User: What surface does this nanobody cover on its target, an AMP-binding protein from Pectobacterium?

Target, possibly a single domain of the protein: VDFNATDTDLPHALIHTLFEQQVALTPDATAIVFEEQHITYDELNRRANRLAHHLLSLNVKPDDRVALCLERSPDMVVGLLGILKAGAAYVPLDPAYPAERLAYMLDDAAPVVLLTHSSRRDAFHHALPT

Starting nanobody: QVQLVETGGGLVQAGGSLRLSCAASGNIFSSNRMGWYRQAPGKQRELVAAIESDGDEKYADSVQGRFTISRDNAKNAVYLQMNSLTPEDTAVYFCNALVHFPEFDVFALRYWGQGTQVTVSS

Folding the sequences together gives this model.
Amino acid sequence: VDFNATDTDLPHALIHTLFEQQVALTPDATAIVFEEQHITYDELNRRANRLAHHLLSLNVKPDDRVALCLERSPDMVVGLLGILKAGAAYVPLDPAYPAERLAYMLDDAAPVVLLTHSSRRDAFHHALPT
Amino acid sequence: QVQLVETGGGLVQAGGSLRLSCAASGNIFSSNRMGWYRQAPGKQRELVAAIESDGDEKYADSVQGRFTISRDNAKNAVYLQMNSLTPEDTAVYFCNALVHFPEFDVFALRYWGQGTQVTVSS
């Protein structure tokens, strides 16, 4: 019902708008602390904008699905924000899932783009055993 | 604006051949890995063949020796020559690109086409 949706989830489009408002207010404040890394709102915003530009260069359209398969990290946040800034729909995939399950989820979601780490690019290329 | 467009699918008799083409429009870097995947009804999408930017080729066991992947970087295209086709090769075939942006060493973006149907009759 309505109050459950309001209580538990924000619209993804609203999330990047709120983020951009915070960047305007406190660009030099720390937005993320991860291990020993401190990333400011301004730096996070710049990285997310560059990723969004790359997605748009691939002709990602409003409401296209873009899957994100990254471990928890600053890169995951950059990925999420970049997808939202490009106007696309975010589809989360847990990299800890078995490859067969990830393949099924990708078929079901049918995203136009999958965003992963370069080191994991081959995870979706292996031939299935016979 | 980048699109991957697969062509060359169709109906073919067992033992026959088809050549699939995947043309990219837009700014696809020559350093991209390109691949062909297929999906039969009720089955998972599976890798058929992949070709690295340096020309290194990889094939699924089920198609080894029958299929040949190639690329033409000047035309921003990749091809799949399919010989000795059997009904088990019937599927929708998808082209993809693994796009790497150098300023994002950590990110790779995989982009798919719409697919082309291949039907092999006995």

Model: It covers a largely hydrophobic patch formed by target helix residues, including L51, H54, L58 and V78, and the strand from V113 to H117. The binder's CDR3 runs along that strand, pairing backbone to backbone. All structures and binding effects here are computed predictions, not experimental findings. Numbering is sequential along each chain and follows no antibody scheme.

User: Binder V106, in CDR3, rests against target D75 and H117 and shares a backbone hydrogen bond with S118. Would the V106R mutant bind less well than the starting design?

Model: Yes, it is predicted to bind less well, so the starting design remains the current lead. No reliable pose emerges. Arginine could in principle pair with target D75, but may be too long for this spot.

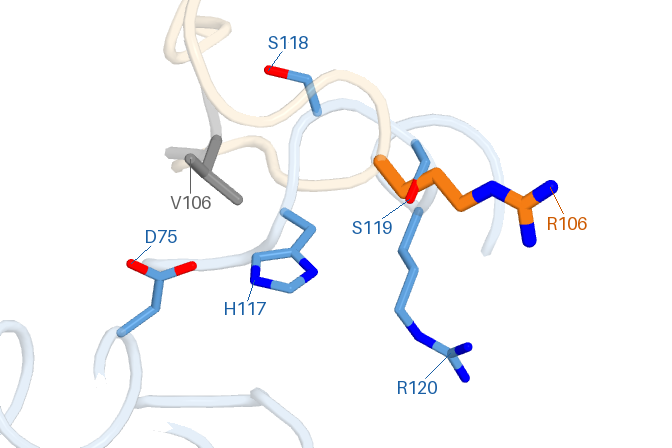
V106R laid onto the earlier pose, with the old side chain gray, the new one orange and target residues including D75, H117 and S118 blue. Throughout, dashed lines are the polar contacts of just the one model drawn; some don't hold up in repeat predictions, and the text doesn't count them.

User: Binder F101, also in CDR3, lies against target H54. Does F101Y make a better binder?

Model: No, a worse one is predicted, and its placement is uncertain. The added hydroxyl may be costly to bury beside the target helix.

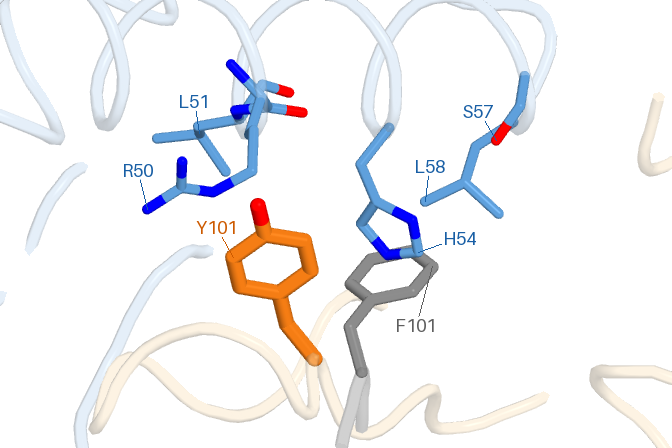
F101Y with target R50, L51, H54 and L58.

User: In CDR1, binder R33 only grazes target H125. Is it true that R33Y would impair recognition?

Model: Not true; predicted recognition stays about steady, and the mutation is not kept. The tyrosine finds no lasting contact, and binder Y111 loses its packing against target V113. The arginine seems dispensable in this design.

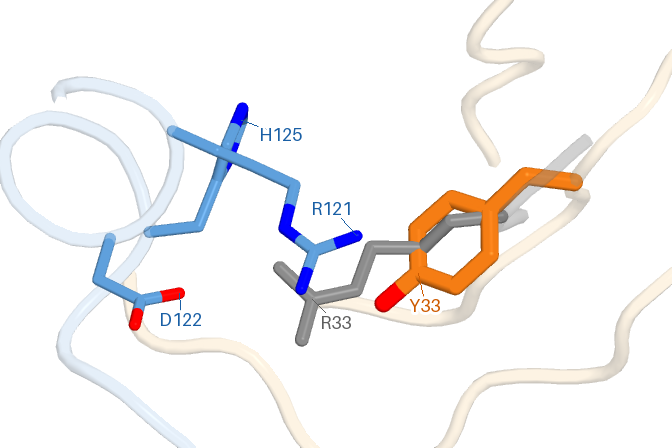
R33Y with target R121, D122 and H125.

User: Back in CDR3, binder R110 pairs its backbone with target L114. Were the binder to carry R110E, how would it fare?

Model: Likely worse than the current lead, with no dependable pose. Glutamate can make the same backbone bond, so the reversed charge or the loss of arginine's reach may be responsible.

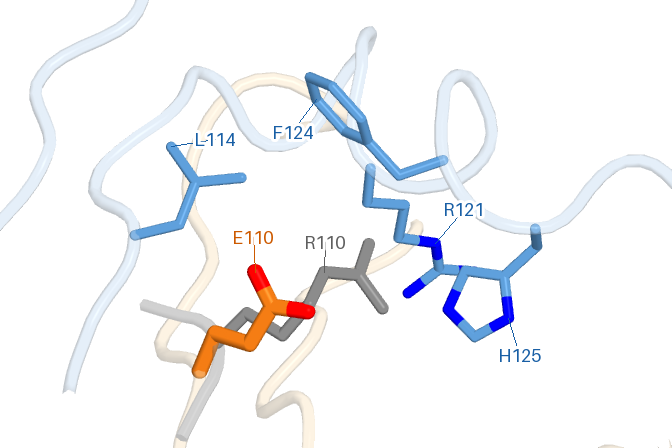
R110E laid onto the earlier pose, with target L114, R121 and F124.

User: Binder L109 nestles among target L55, L58, V113 and L115. Would L109P bind less well than the current lead?

Model: Yes, weaker binding is expected, and the mutant cannot be placed with confidence. Proline lacks leucine's reach between helix and strand, and its ring probably distorts the extended backbone that strand pairing needs.

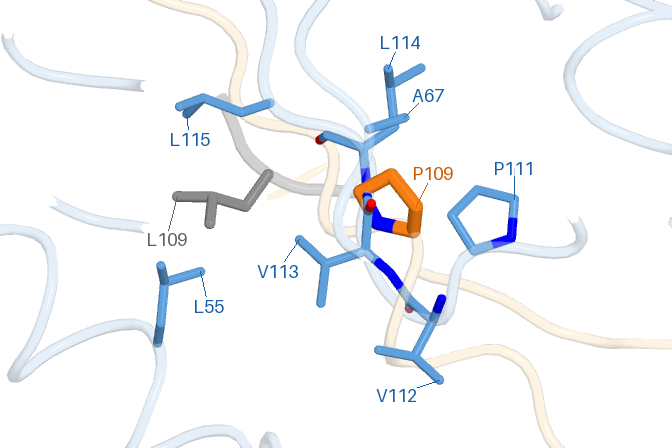
L109P laid onto the earlier pose, with target L55, V113 and L115.

User: Binder F107 sits against target L70, D75, V78 and L115. Does F107Y improve the binder?

Model: No, it is predicted to be about the same, so phenylalanine stays. The pose shifts, with the tyrosine touching target S118 and forming a backbone hydrogen bond with T116. These contacts may offset the lost hydrophobic packing.

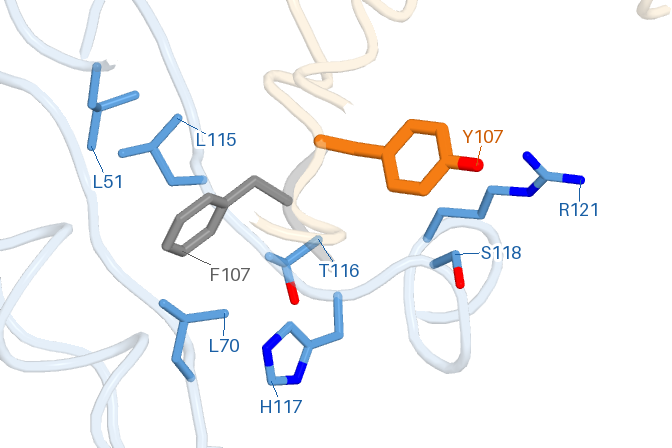
F107Y with target L70, L115, T116 and S118.

User: Binder D105, in CDR3, just brushes target S118. D105S would impair recognition: true?

Model: True, modelled recognition suffers, and no clear pose results. So faint a contact does not explain the loss, though aspartate might help shape the loop.

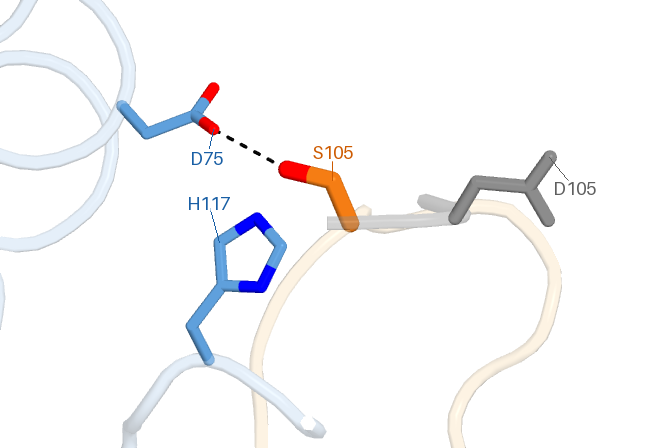
D105S with target D75 and H117.

User: How would the binder fare with R110L, at the position whose backbone bonds to target L114?

Model: Likely worse than the current lead, and its pose is unresolved. Since a neutral, hydrophobic replacement also does poorly, something about arginine itself seems to matter.

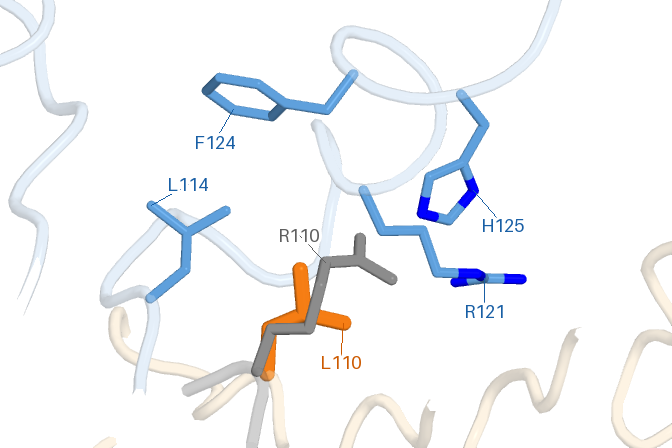
R110L with target L114, R121 and F124.

User: Would R33E, replacing the binder arginine that skims target H125, bind less well?

Model: Yes, less well by prediction, with no trustworthy pose. Tyrosine is tolerated here, so losing the positive charge is unlikely to be the whole cause. Glutamate may be repelled by nearby target D122.

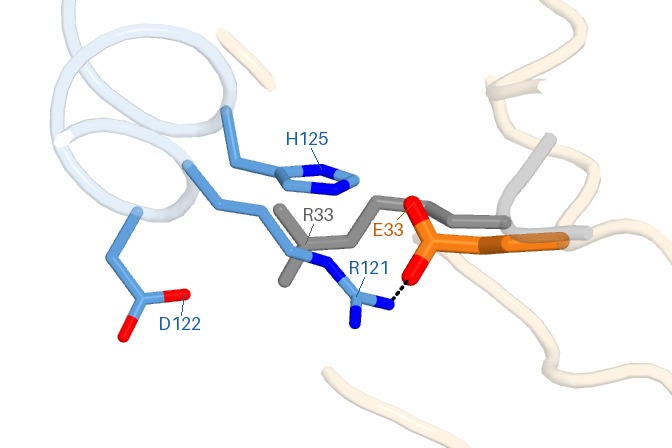
R33E with target R121, D122 and H125.

User: Binder A108 pairs its backbone with target T116. Does A108Y make a better binder?

Model: No, the prediction is a worse one, without a settled position on the target. A large ring may not fit where the two backbones run so close.

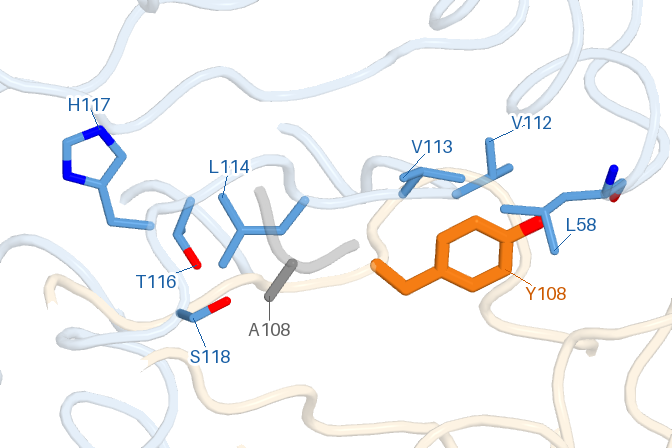
A108Y laid onto the earlier pose, with target L114, T116 and S118.

User: Take D105Y, at the binder aspartate that lightly meets target S118. Is it true that recognition would suffer?

Model: True, it is expected to suffer, and the pose is again uncertain. Both small serine and bulky tyrosine fall short, which suggests a role for aspartate that the contacts do not reveal.

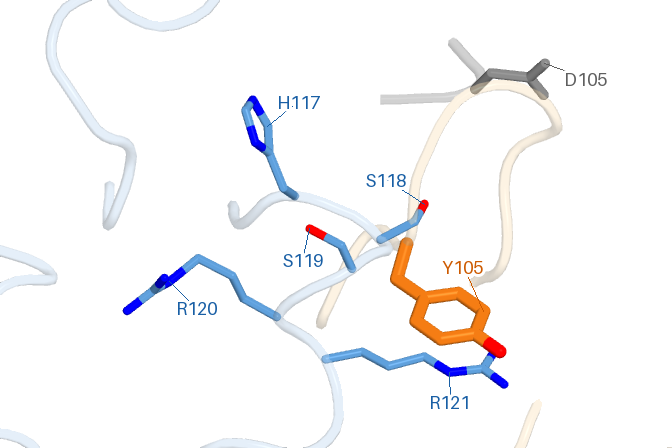
D105Y laid onto the earlier pose, with target H117, S118 and R120.

User: Were the binder to carry V106S, replacing the valine that touches target D75 and H117 and pairs with S118, how would it fare?

Model: Likely far better, and this mutant becomes the current lead. Serine keeps the backbone bond to target S118 and adds a hydrogen bond to D75. Elsewhere, binder E52 gains a salt bridge with target R121, while binder R110 packs against L114 and hydrogen-bonds to T116. A small hydroxyl-bearing side chain probably suits this acidic neighbour better than greasy valine or long arginine.

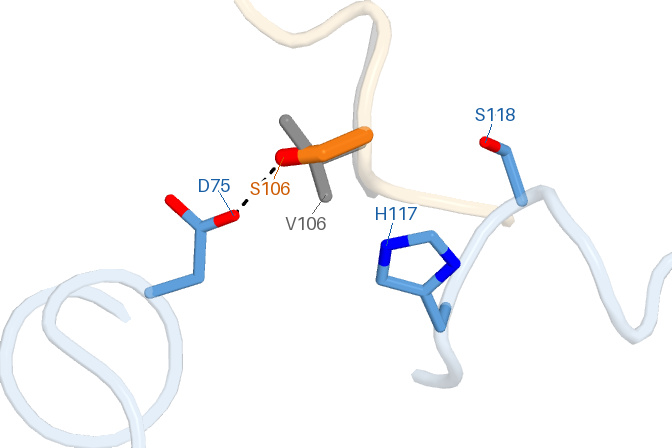
V106S with target D75, H117 and S118.

User: In the current lead, binder Y111 closes CDR3, leaning on target L58 and hydrogen-bonding to its backbone. Would Y111P bind less well?

Model: Yes, predicted binding is far weaker, so tyrosine stays. The pose shifts, and proline touches target V112 instead. Binder F101 and F104 gain contacts with target L51 and V78, respectively, but binder V2, F104 and D105 lose their links to S57, H54 and S118. The tyrosine plausibly anchors the loop to the end of the helix in a way proline cannot.

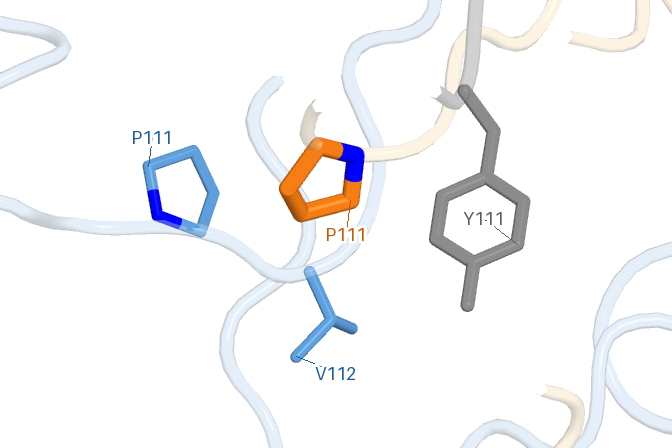
Y111P with target P111 and V112, the old binder laid onto the new pose.

User: Binder R110 now packs and pairs with target L114, and hydrogen-bonds to T116 and the backbones of R120 and R121. Does R110S make a better binder?

Model: No, a worse one is expected, and it is dropped. Only the backbone bond to target L114 survives at this position. Arginine's long stem and hydrogen-donating tip probably do a job that serine, leucine and glutamate cannot.

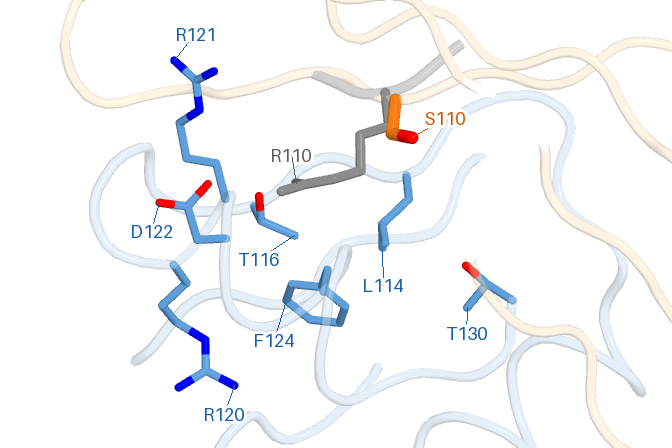
R110S with target L114, T116, R120 and R121.

User: Binder F104, in CDR3, lies across target R47, R50, L51 and H54. F104L would impair recognition: true?

Model: Not true; recognition is predicted to improve, and F104L joins V106S in the current lead. Leucine retains target R50, L51 and H54 but gives up R47. Binder L47, V99 and F107 pick up contacts with target H126, L58 and L115, respectively, while binder L109 leaves L58. The smaller hydrophobic side chain may let the rest of the nanobody settle more snugly.

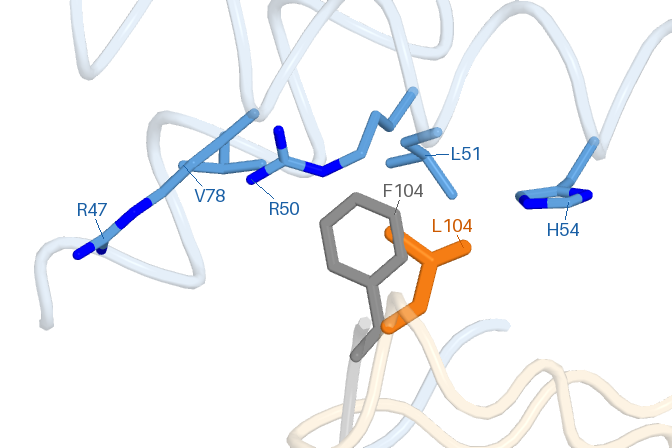
F104L with target R47, R50, L51 and H54.

User: Binder F107 contacts target L70, D75, V78 and L115 in this lead. How would F107L fare?

Model: Likely far worse, so it is not carried forward. Leucine reaches only target L70 and D75, and binder Q44, L47 and V99 lose their packing against target D107, H126 and L58. Given that tyrosine is tolerated in the starting design, this position appears to need the size of an aromatic ring.

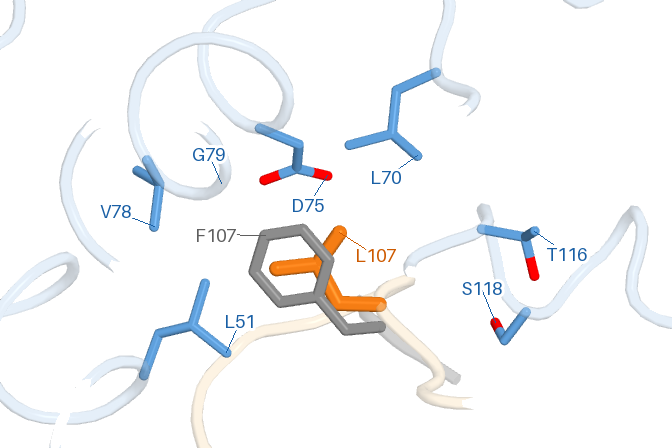
F107L with target L70, D75 and V78.

User: Binder A108 still shares a backbone bond with target T116. Would A108Q bind less well than the current lead?

Model: Yes, far less well by prediction, so alanine stays. Glutamine keeps that bond and touches target S118, but the pose shifts. Binder R33 loses its hydrogen bond and packing with target H125, and binder Q44 parts from D107. As with tyrosine, extra bulk here probably pushes the binder out of position.

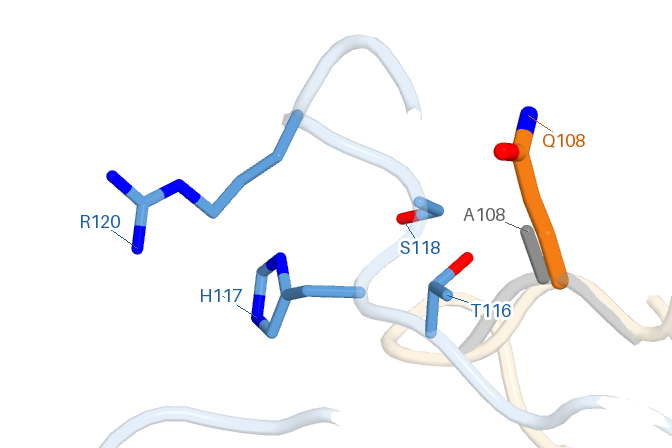
A108Q with target T116, H117, S118 and R120.

User: Which design comes out best overall?

Model: The nanobody carrying V106S and F104L is predicted to bind far better than the starting design, though confidence in its interface is only moderate.

Final nanobody: QVQLVETGGGLVQAGGSLRLSCAASGNIFSSNRMGWYRQAPGKQRELVAAIESDGDEKYADSVQGRFTISRDNAKNAVYLQMNSLTPEDTAVYFCNALVHFPELDSFALRYWGQGTQVTVSS

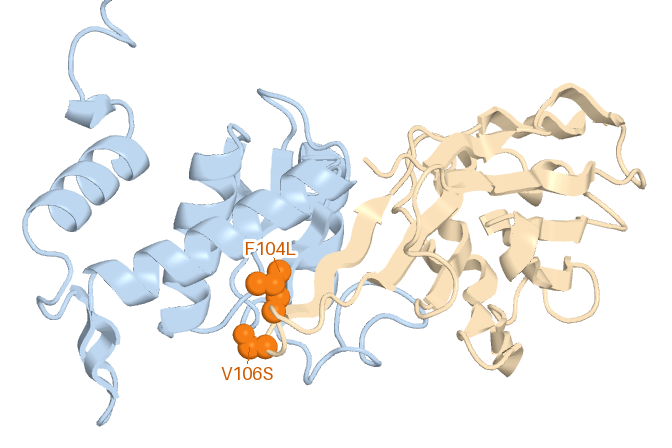
The whole final complex, with the target pale blue, the binder pale orange and the side chains from F104L and V106S as orange spheres.

User: What does this target want from a binder?

Model: The predictions favor a CDR3 that extends the target's sheet, with binder S106, A108 and R110, plus framework W112, pairing with the backbones of target S118, T116, L114 and V112. Hydrophobic side chains cover the adjoining surface: binder F101 and L104 on the helix around H54, aromatic F107 against L70, V78 and L115, L109 on the strand, and Y111 at L58.

They also favor leucine over phenylalanine at binder position 104, aspartate at 105, alanine at 108 and arginine at 110. Small, polar serine is preferred at 106, although its hydrogen bond to target D75 does not appear in the final model.

The changes to avoid, on these predictions, are proline at 109 or 111, bulky replacements at 106 or 108, shrinking the ring at 107 to leucine, tyrosine at 101, and glutamate at 33, where arginine forms a salt bridge with target D122 in the final complex.